The starting design was an 88-residue minibinder that laid its first and fourth helices against a largely helical surface of its target, a phage tail assembly chaperone from Methylophaga sp.

Target sequence: MSEIFELDHDNTFVGDVTIPLPGKNKSKVLTLEFKWMSKQERLDYLNNVQGKDDLTALKEIVVDWENVKAEFNDENLEKLLDNYSNASLAIINYWISEGSKAKEKNS

Starting binder sequence: NEEEEEEEEEELIEQLRKIAENWVENIEDEDLREKARELVEEMFEDPDTAEEFEDFFEEIAAEYEGDNSSIIMYILAVFRLFREIVND

A model of the two together, with the target as the first chain:
Amino acid sequence: MSEIFELDHDNTFVGDVTIPLPGKNKSKVLTLEFKWMSKQERLDYLNNVQGKDDLTALKEIVVDWENVKAEFNDENLEKLLDNYSNASLAIINYWISEGSKAKEKNS
Amino acid sequence: NEEEEEEEEEELIEQLRKIAENWVENIEDEDLREKARELVEEMFEDPDTAEEFEDFFEEIAAEYEGDNSSIIMYILAVFRLFREIVND
């Protein structure tokens, strides 16, 4: 079968998110696989995320992690959020910024 | 079709404005809420101020923890998307 250029993006990308360490002037890199979303879809996400807990909000945009020795699941995501108080904020803001750049370059 | 693109952009911006305004009104700290309200209005009036808005909210998020920090970061995400739209 010949290679075919897909008009629809395959819907994921990998990014390195800088996560601040609690109480320190240091950060660590968390490598995540994200869903790719268009401008309208990212807007819809931000409109619909109101009132959701952080775990639910992250599961809608993150599909896996690559540099964590634990299984990607609800329990371990909750541990991440409990131990790294600003992780959800860093992850969501990274996703907004990096998904946009990839879309703009390929348009 | 430039006319359709301009109309879509204006609709996206109006949707983002409403989202940002709603998040601002959910800020529990009265002083922060009033300041955020002013910044949201200013940014949508003059998009060139978006970078100052991002810097301000990053500083404020570093000072606050808990539910207020989450609200501020979602407002910041809205502004980052707005900045992308107007720079297209």
């Amino acid at each position: 079968m010949s290679e075919i250029f897909e008009l629809d993006h395959d819907n994921t990308f990998v990014g390195d998110v800088t996560i601040p360490l609690p109480g320190k002037n240091k950060s660590k890199v968390l490598t995540l696989e994200f869903k790719w979303m268009s401008k309208q879809e990212r807007l819809d996400y931000l409109n619909n995320v109101q009132g959701k807990d952080d775990l639910t909000a992250l599961k809608e945009i993150v599909v896996d992690w690559e540099n964590v020795k634990a299984e990607f699941n609800d329990e371990n995501l909750e541990k991440l959020l409990d131990n790294y108080s600003n992780a959800s904020l860093a992850i969501i803001n990274y996703w907004i910024s990096e998904g946009s750049k990839a879309k703009e370059k390929n348009s | 079709n430039e006319e359709e693109e301009e109309e879509e952009e204006e609709e996206l911006i109006e949707q983002l404005r409403k989202i940002a305004e709603n998040w601002v009104e959910n800020i529990e700290d009265e002083d922060l809420r009033e300041k955020a309200r002013e910044l949201v209005e200013e940014m949508f009036e003059d998009p060139d101020t978006a970078e100052e808005f991002e810097d301000f909210f990053e500083e404020i998020a570093a000072e606050y923890e808990g539910d207020n920090s989450s609200i501020i970061m979602y407002i910041l995400a809205v502004f980052r998307l707005f900045r992308e739209i107007v720079n297209d």

Binder helix 1 ran along the target from Gln40 to Gln50. Helix 4 reached target Leu89, Ile92 and Asn93, and acidic residues around its end paired with target Lys39 and Arg42. All structures and outcomes described here were computed, and none was checked by experiment. Each round mutated the parent sequence, meaning the best binder up to that point.

Round 1 introduced p.Leu12Ile in helix 1, where leucine rested against target Gln40 and Leu43. Predicted affinity decreased. Isoleucine retained only the Leu43 contact, perhaps because branching nearer the backbone altered its reach.

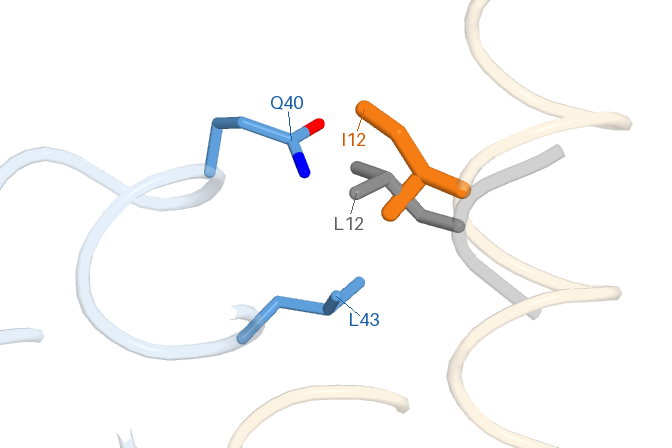
The p.Leu12Ile site beside target Gln40 and Leu43, with the old side chain gray, the new one orange and target residues blue. Only one of the repeated predictions is pictured each time, with dashes for its possible hydrogen bonds; only those that persist from model to model count as bonds in the text.

In round 2, p.Ile19Leu/p.Leu76Trp replaced an isoleucine lying on target Leu43 and Asn47 and a leucine that grazed target Asn93. The pair was predicted to be damaging. Leu19 exchanged target Leu43 for Leu46, while Trp76 stayed marginal. Binder Gln15 lost its hydrogen bond and Arg80 switched from target Asn93 to Ser97, suggesting a shifted fit.

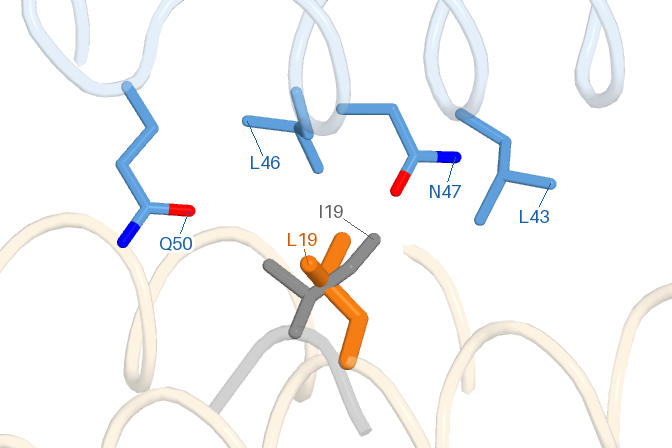
The p.Ile19Leu site with target Leu43, Leu46 and Asn47.

Round 3 tested p.Ala77Arg/p.Glu84Thr in helix 4. Ala77 touched target Leu46 and made a backbone hydrogen bond to Asn93; Glu84 formed a salt bridge with target Arg42 and a hydrogen bond to Ser100. Predicted affinity fell sharply, and the binder could not be placed reliably. A bulky charge in nonpolar surroundings, the lost acid, or both may have been responsible.

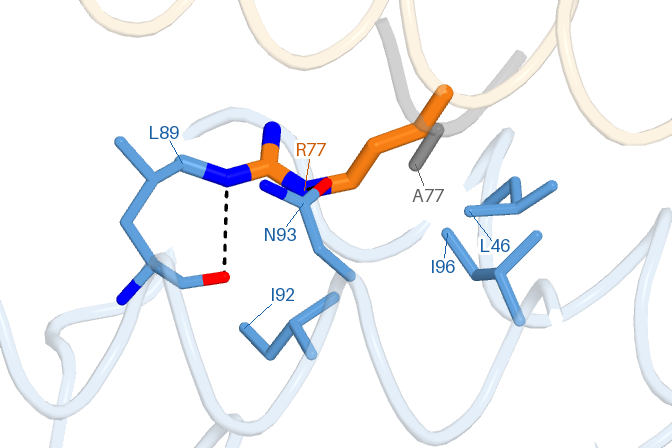
The p.Ala77Arg site among target Leu46, Ile92, Asn93 and Ile96.

Round 4 changed that salt-bridging glutamate alone, with p.Glu84Trp. This was predicted to be tolerated, without a gain, so the parent sequence was kept. Tryptophan spread over target Ser38, Lys39, Arg42 and Ser100, and its broad surface probably offset the lost polar bonds.

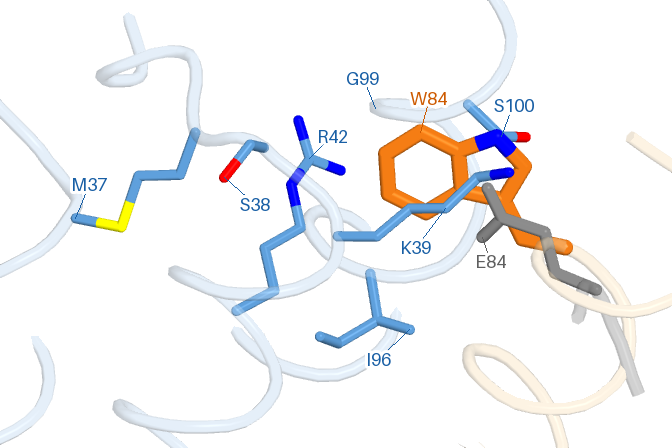
The p.Glu84Trp site with target Ser38, Lys39, Arg42 and Ser100.

Round 5, p.Trp23Thr/p.Ala77Leu, removed a ring resting on target Val49 and Gln50 and enlarged the alanine beside target Leu46. Predicted affinity was essentially unchanged, and neither mutation was kept. Thr23 hydrogen-bonded to target Gln50, while Leu77 nestled among target Leu46, Leu89, Ile92, Asn93 and Ile96. The added packing may have balanced the missing ring.

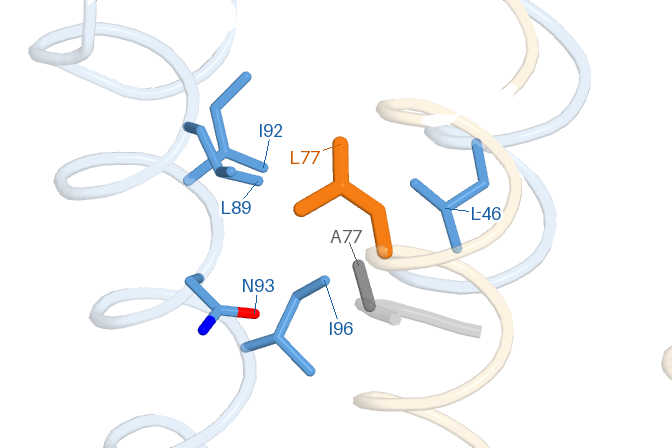
The p.Ala77Leu site among target Leu46, Leu89, Ile92 and Ile96.

In round 6, p.Trp23Tyr exchanged the same ring over target Val49 and Gln50 for a smaller one. Predicted affinity increased, and the mutation entered the parent sequence. Tyrosine still lay against Gln50 and now hydrogen-bonded to the backbone of target Leu46, probably adding a directional anchor to aromatic packing.

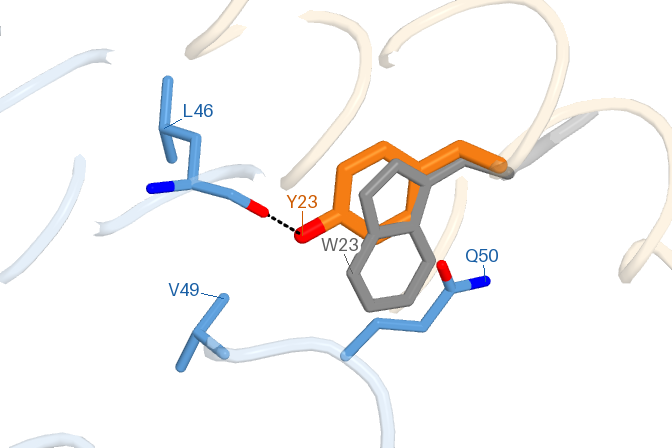
The p.Trp23Tyr site with target Leu46, Val49 and Gln50.

Round 7 combined p.Leu16Phe/p.Met73Leu/p.Arg80Lys/p.Glu84Asp, at residues whose target partners included Leu43, Leu89, Asn93 and Arg42, respectively. Predicted affinity was much lower. No dependable bound arrangement emerged, leaving the cause unresolved, although even conservative changes can together disturb a fit.

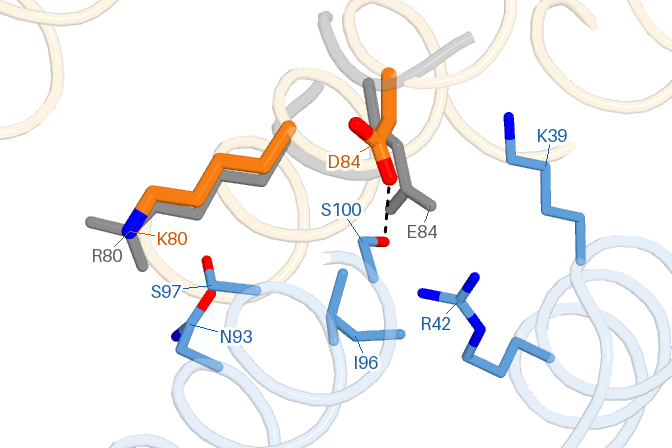
The p.Arg80Lys/p.Glu84Asp sites with target Arg42, Asn93 and Ser100.

Round 8 made p.Leu12Tyr/p.Gln15Met. Both original residues touched target Gln40 and Leu43, with Gln15 hydrogen-bonding to Gln40. The combination was predicted to be damaging. Tyr12 bonded to the backbone of target Lys39 and both replacements retained Leu43, but neither engaged Gln40, a plausible source of the loss.

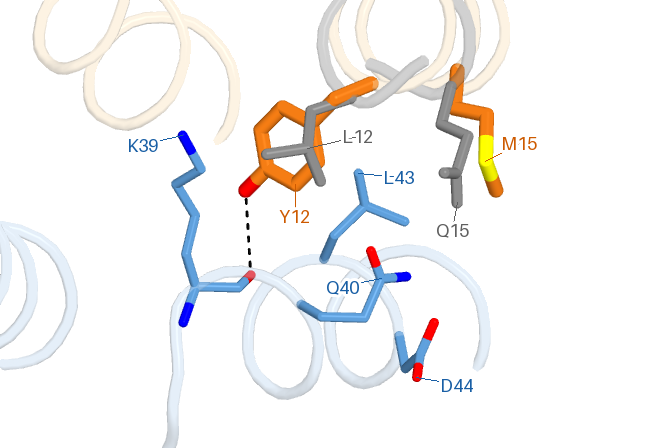
The p.Leu12Tyr/p.Gln15Met sites with target Lys39, Gln40 and Leu43.

In round 9, p.Ile85Tyr altered a helix 4 residue that only brushed target Lys39. Predicted affinity decreased. Tyrosine made fuller contact with that lysine, so the contacts did not explain the result.

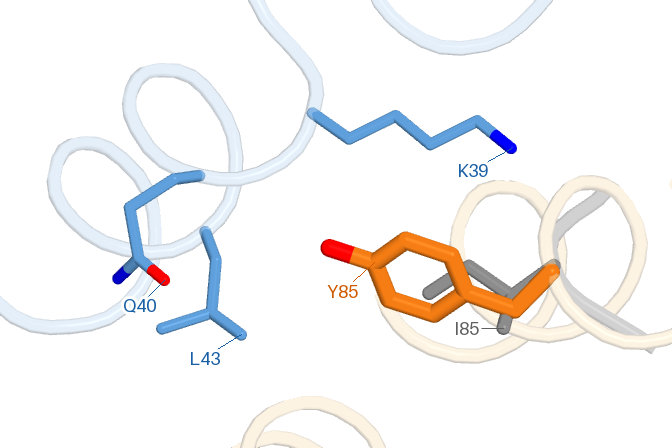
The p.Ile85Tyr site with target Lys39, Gln40 and Leu43.

Round 10 introduced p.Ser69Arg/p.Val78Ile at helix 4 positions in glancing contact with target Leu89 and Leu46, respectively. The pair was predicted to be advantageous and was carried forward. Arg69 formed a hydrogen bond to target Asn86, whereas Ile78 remained peripheral. The long arginine may have extended the interface, but neither mutation was tested alone.

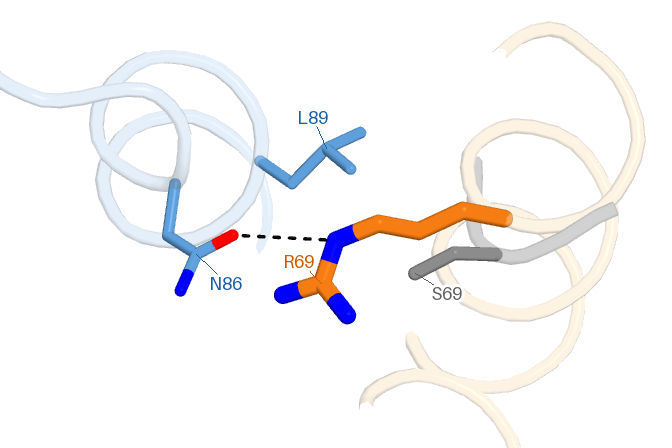
The p.Ser69Arg site with target Asn86 and Leu89.

Round 11 tested p.Ile19Lys/p.Asn26Gly/p.Leu76Ile/p.Glu84Asp. Ile19 lay on target Leu43 and Asn47, Asn26 bonded to target Gln50, Leu76 skimmed target Asn93, and Glu84 paired with target Arg42. Predicted affinity decreased steeply, with no trustworthy placement of the binder. Possible causes included charge at a hydrophobic contact and a helix loosened by glycine.

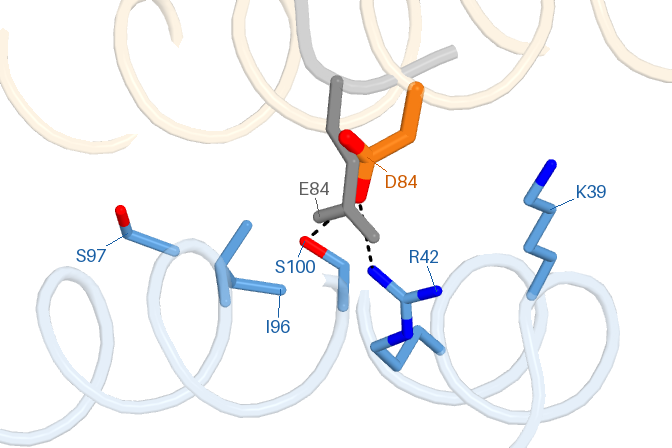
The p.Glu84Asp site with target Lys39, Arg42 and Ser100.

In round 12, p.Tyr74Gln replaced the helix 4 ring that spanned target Val49, Leu89 and Ile92. It was predicted to be severely damaging. Glutamine held no lasting contact with the target, presumably being too small and polar to cover this hydrophobic patch.

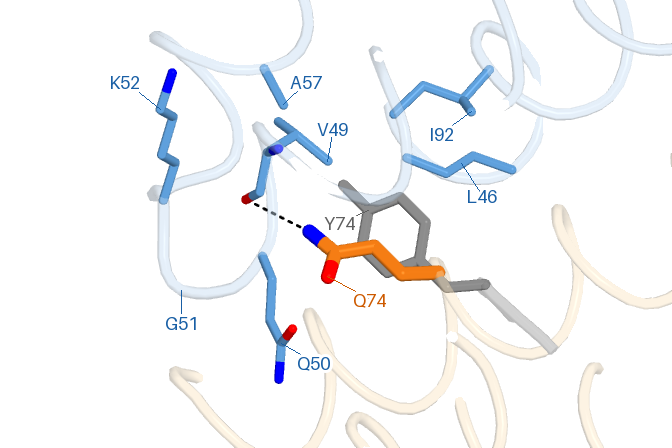
The p.Tyr74Gln site with target Leu46, Val49 and Ile92.

Round 13 made p.Ala61Leu in helix 3, where alanine had no consistent target partner. Predicted affinity was lower. Leucine reached target Leu89, but binder Tyr74 lost that contact and Met73 lost its backbone hydrogen bond to target Asn93. The newcomer may have displaced more useful interactions.

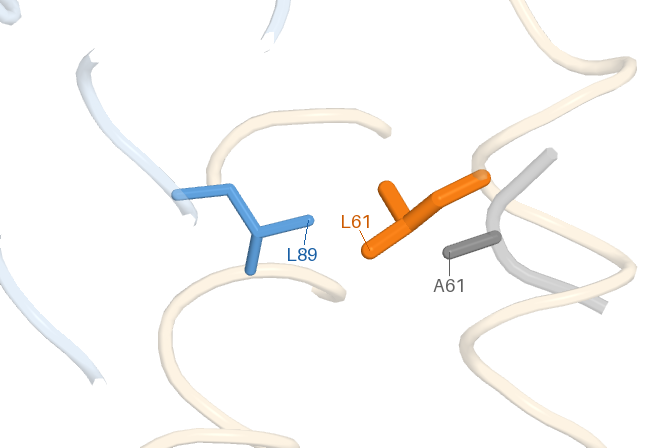
The p.Ala61Leu site with target Leu89.

Round 14 combined p.Asn22Ser/p.Asn26Lys/p.Asn68Asp/p.Glu84Asp. Asn22 and Asn26 hydrogen-bonded to target Gln50, Asn68 had no stable target contact, and Glu84 engaged target Lys39, Arg42 and Ser100. Predicted affinity was higher, and all four joined the parent sequence. Ser22 and Lys26 preserved the Gln50 bonds, Asp68 stayed unengaged, and Asp84 kept the Arg42 salt bridge while resting on Ser100. These contacts offered no clear reason for the gain, but aspartate at 84 now seemed unlikely to explain rounds 7 and 11 by itself.

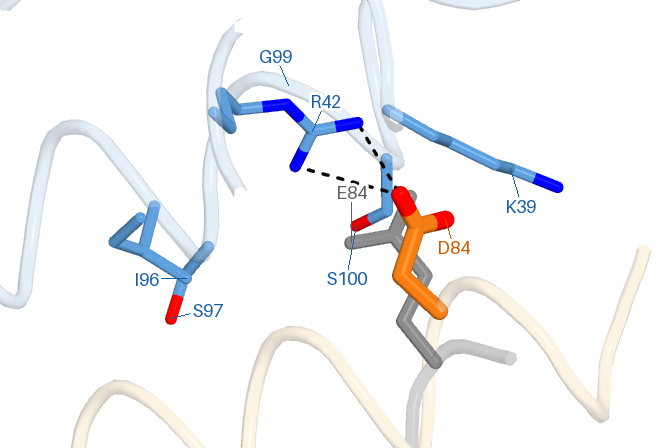
The p.Glu84Asp site among target Lys39, Arg42, Ile96 and Ser100.

Round 15 introduced p.Leu16Val/p.Met73Lys/p.Ala77Tyr/p.Asp84Gln, at residues contacting target Leu43, Leu89, Ile96 and Arg42, respectively. The set was predicted to be strongly damaging. Val16 retained its partner, Lys73 formed a salt bridge with target Asp54, and Tyr77 packed widely. However, Gln84 lost the Arg42 bridge, and binder Tyr74 left target Leu89 and Ile92, possibly crowded out by the new ring.

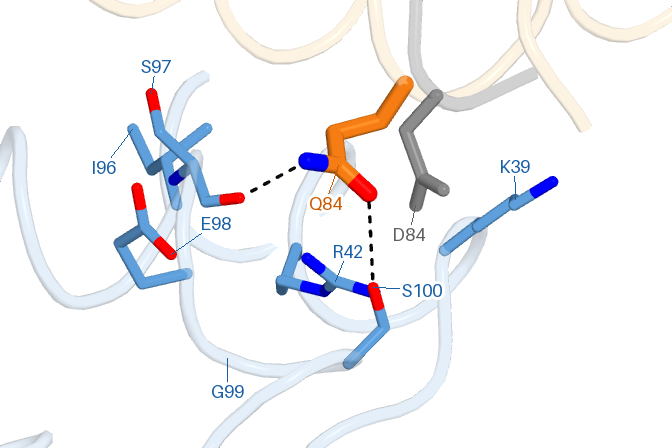
The p.Asp84Gln site with target Arg42, Ser97 and Ser100.

Round 16 tested p.Ile19Leu/p.Tyr74Arg/p.Ala77Leu/p.Ile85Val. Ile19 met target Leu43 and Asn47, Tyr74 covered the hydrophobic patch, Ala77 touched target Asn93 and Ile96, and Ile85 by then leaned on target Lys39. Predicted affinity was far lower, and the binding geometry was uncertain. Losing Tyr74 was a likely contributor, given round 12.

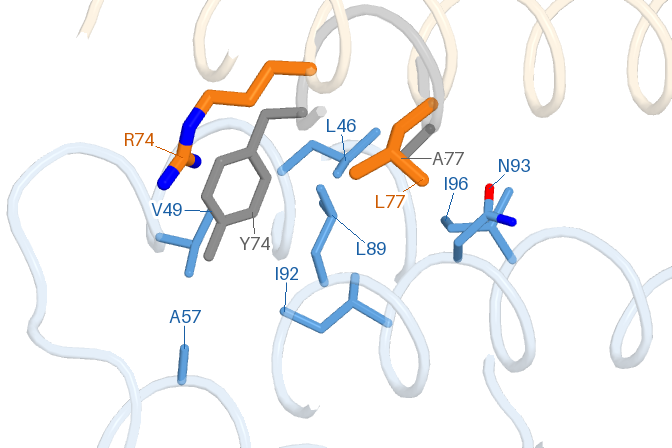
The p.Tyr74Arg/p.Ala77Leu sites with target Val49, Leu89, Ile92 and Ile96.

Round 17 made p.Ile19Val/p.Glu65Pro/p.Ser70Thr/p.Asp88Asn. Ile19 spanned target Leu43 and Asn47, and Ser70 grazed target Leu89; in the binder's loops, Glu65 had no persistent target partner and Asp88 paired with target Lys39. Predicted affinity decreased. Thr70 settled against Leu89, but Val19 lost Leu43 and Asn88 lost the salt bridge, which together probably outweighed that addition.

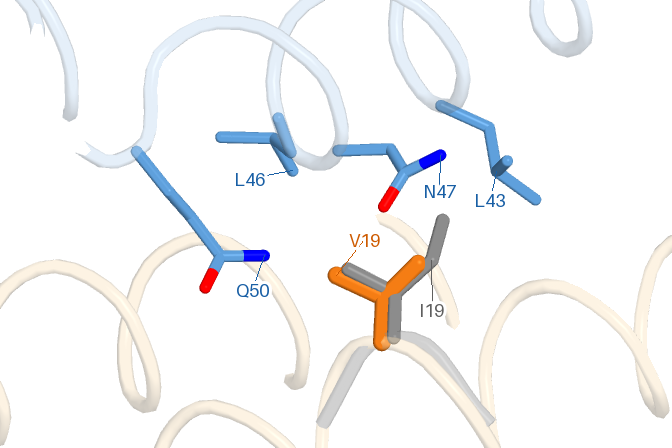
The p.Ile19Val site with target Leu43, Leu46 and Asn47.

The best design came from round 14, with predicted affinity far higher than at the start. It carried p.Asn22Ser/p.Trp23Tyr/p.Asn26Lys/p.Asn68Asp/p.Ser69Arg/p.Val78Ile/p.Glu84Asp.

Final binder sequence: NEEEEEEEEEELIEQLRKIAESYVEKIEDEDLREKARELVEEMFEDPDTAEEFEDFFEEIAAEYEGDDRSIIMYILAIFRLFRDIVND

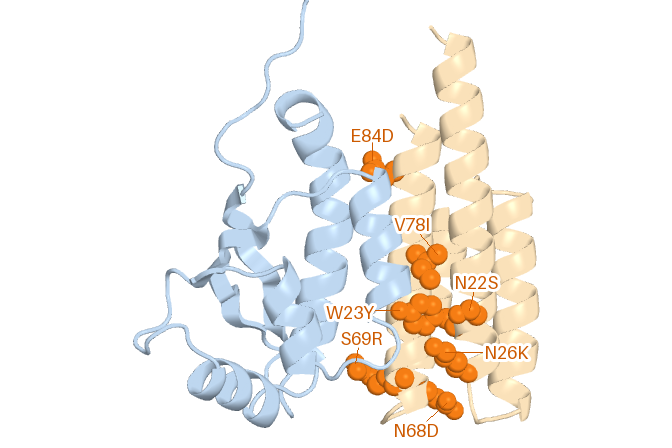
The final complex, with the target pale blue, the binder pale orange and side chains that differ from the start as orange spheres.

The predictions favored a hydrophobic center bordered by polar bonds. On binder helix 1, this meant leucines at 12 and 16 and isoleucine at 19 along target Gln40, Leu43 and Asn47, with Gln15 bonding to Gln40. Tyrosine suited position 23, reaching the backbone of target Leu46, while polar side chains at 22 and 26 engaged target Gln50.

On helix 4, the clearest preference was for aromatic Tyr74 over target Val49, Leu89 and Ile92. Binder Met73 and Leu81 supplied further nonpolar packing, and Arg69 and Arg80 bonded to target Asn86 and Asn93. Acids at binder positions 84 and 88 complemented target Arg42 and Lys39, although tryptophan was tolerated at 84. Position 77 accommodated alanine or, in one combination, leucine.

The predictions disfavored replacing Tyr74 with a polar side chain, putting isoleucine at 12, and adding bulk at 61 or 85. Replacing Ile19 or placing arginine or tyrosine at 77 also appeared unfavorable, though these were tried only in combinations. Extra contacts did not raise predicted affinity when Tyr74 lost its hold on target Leu89.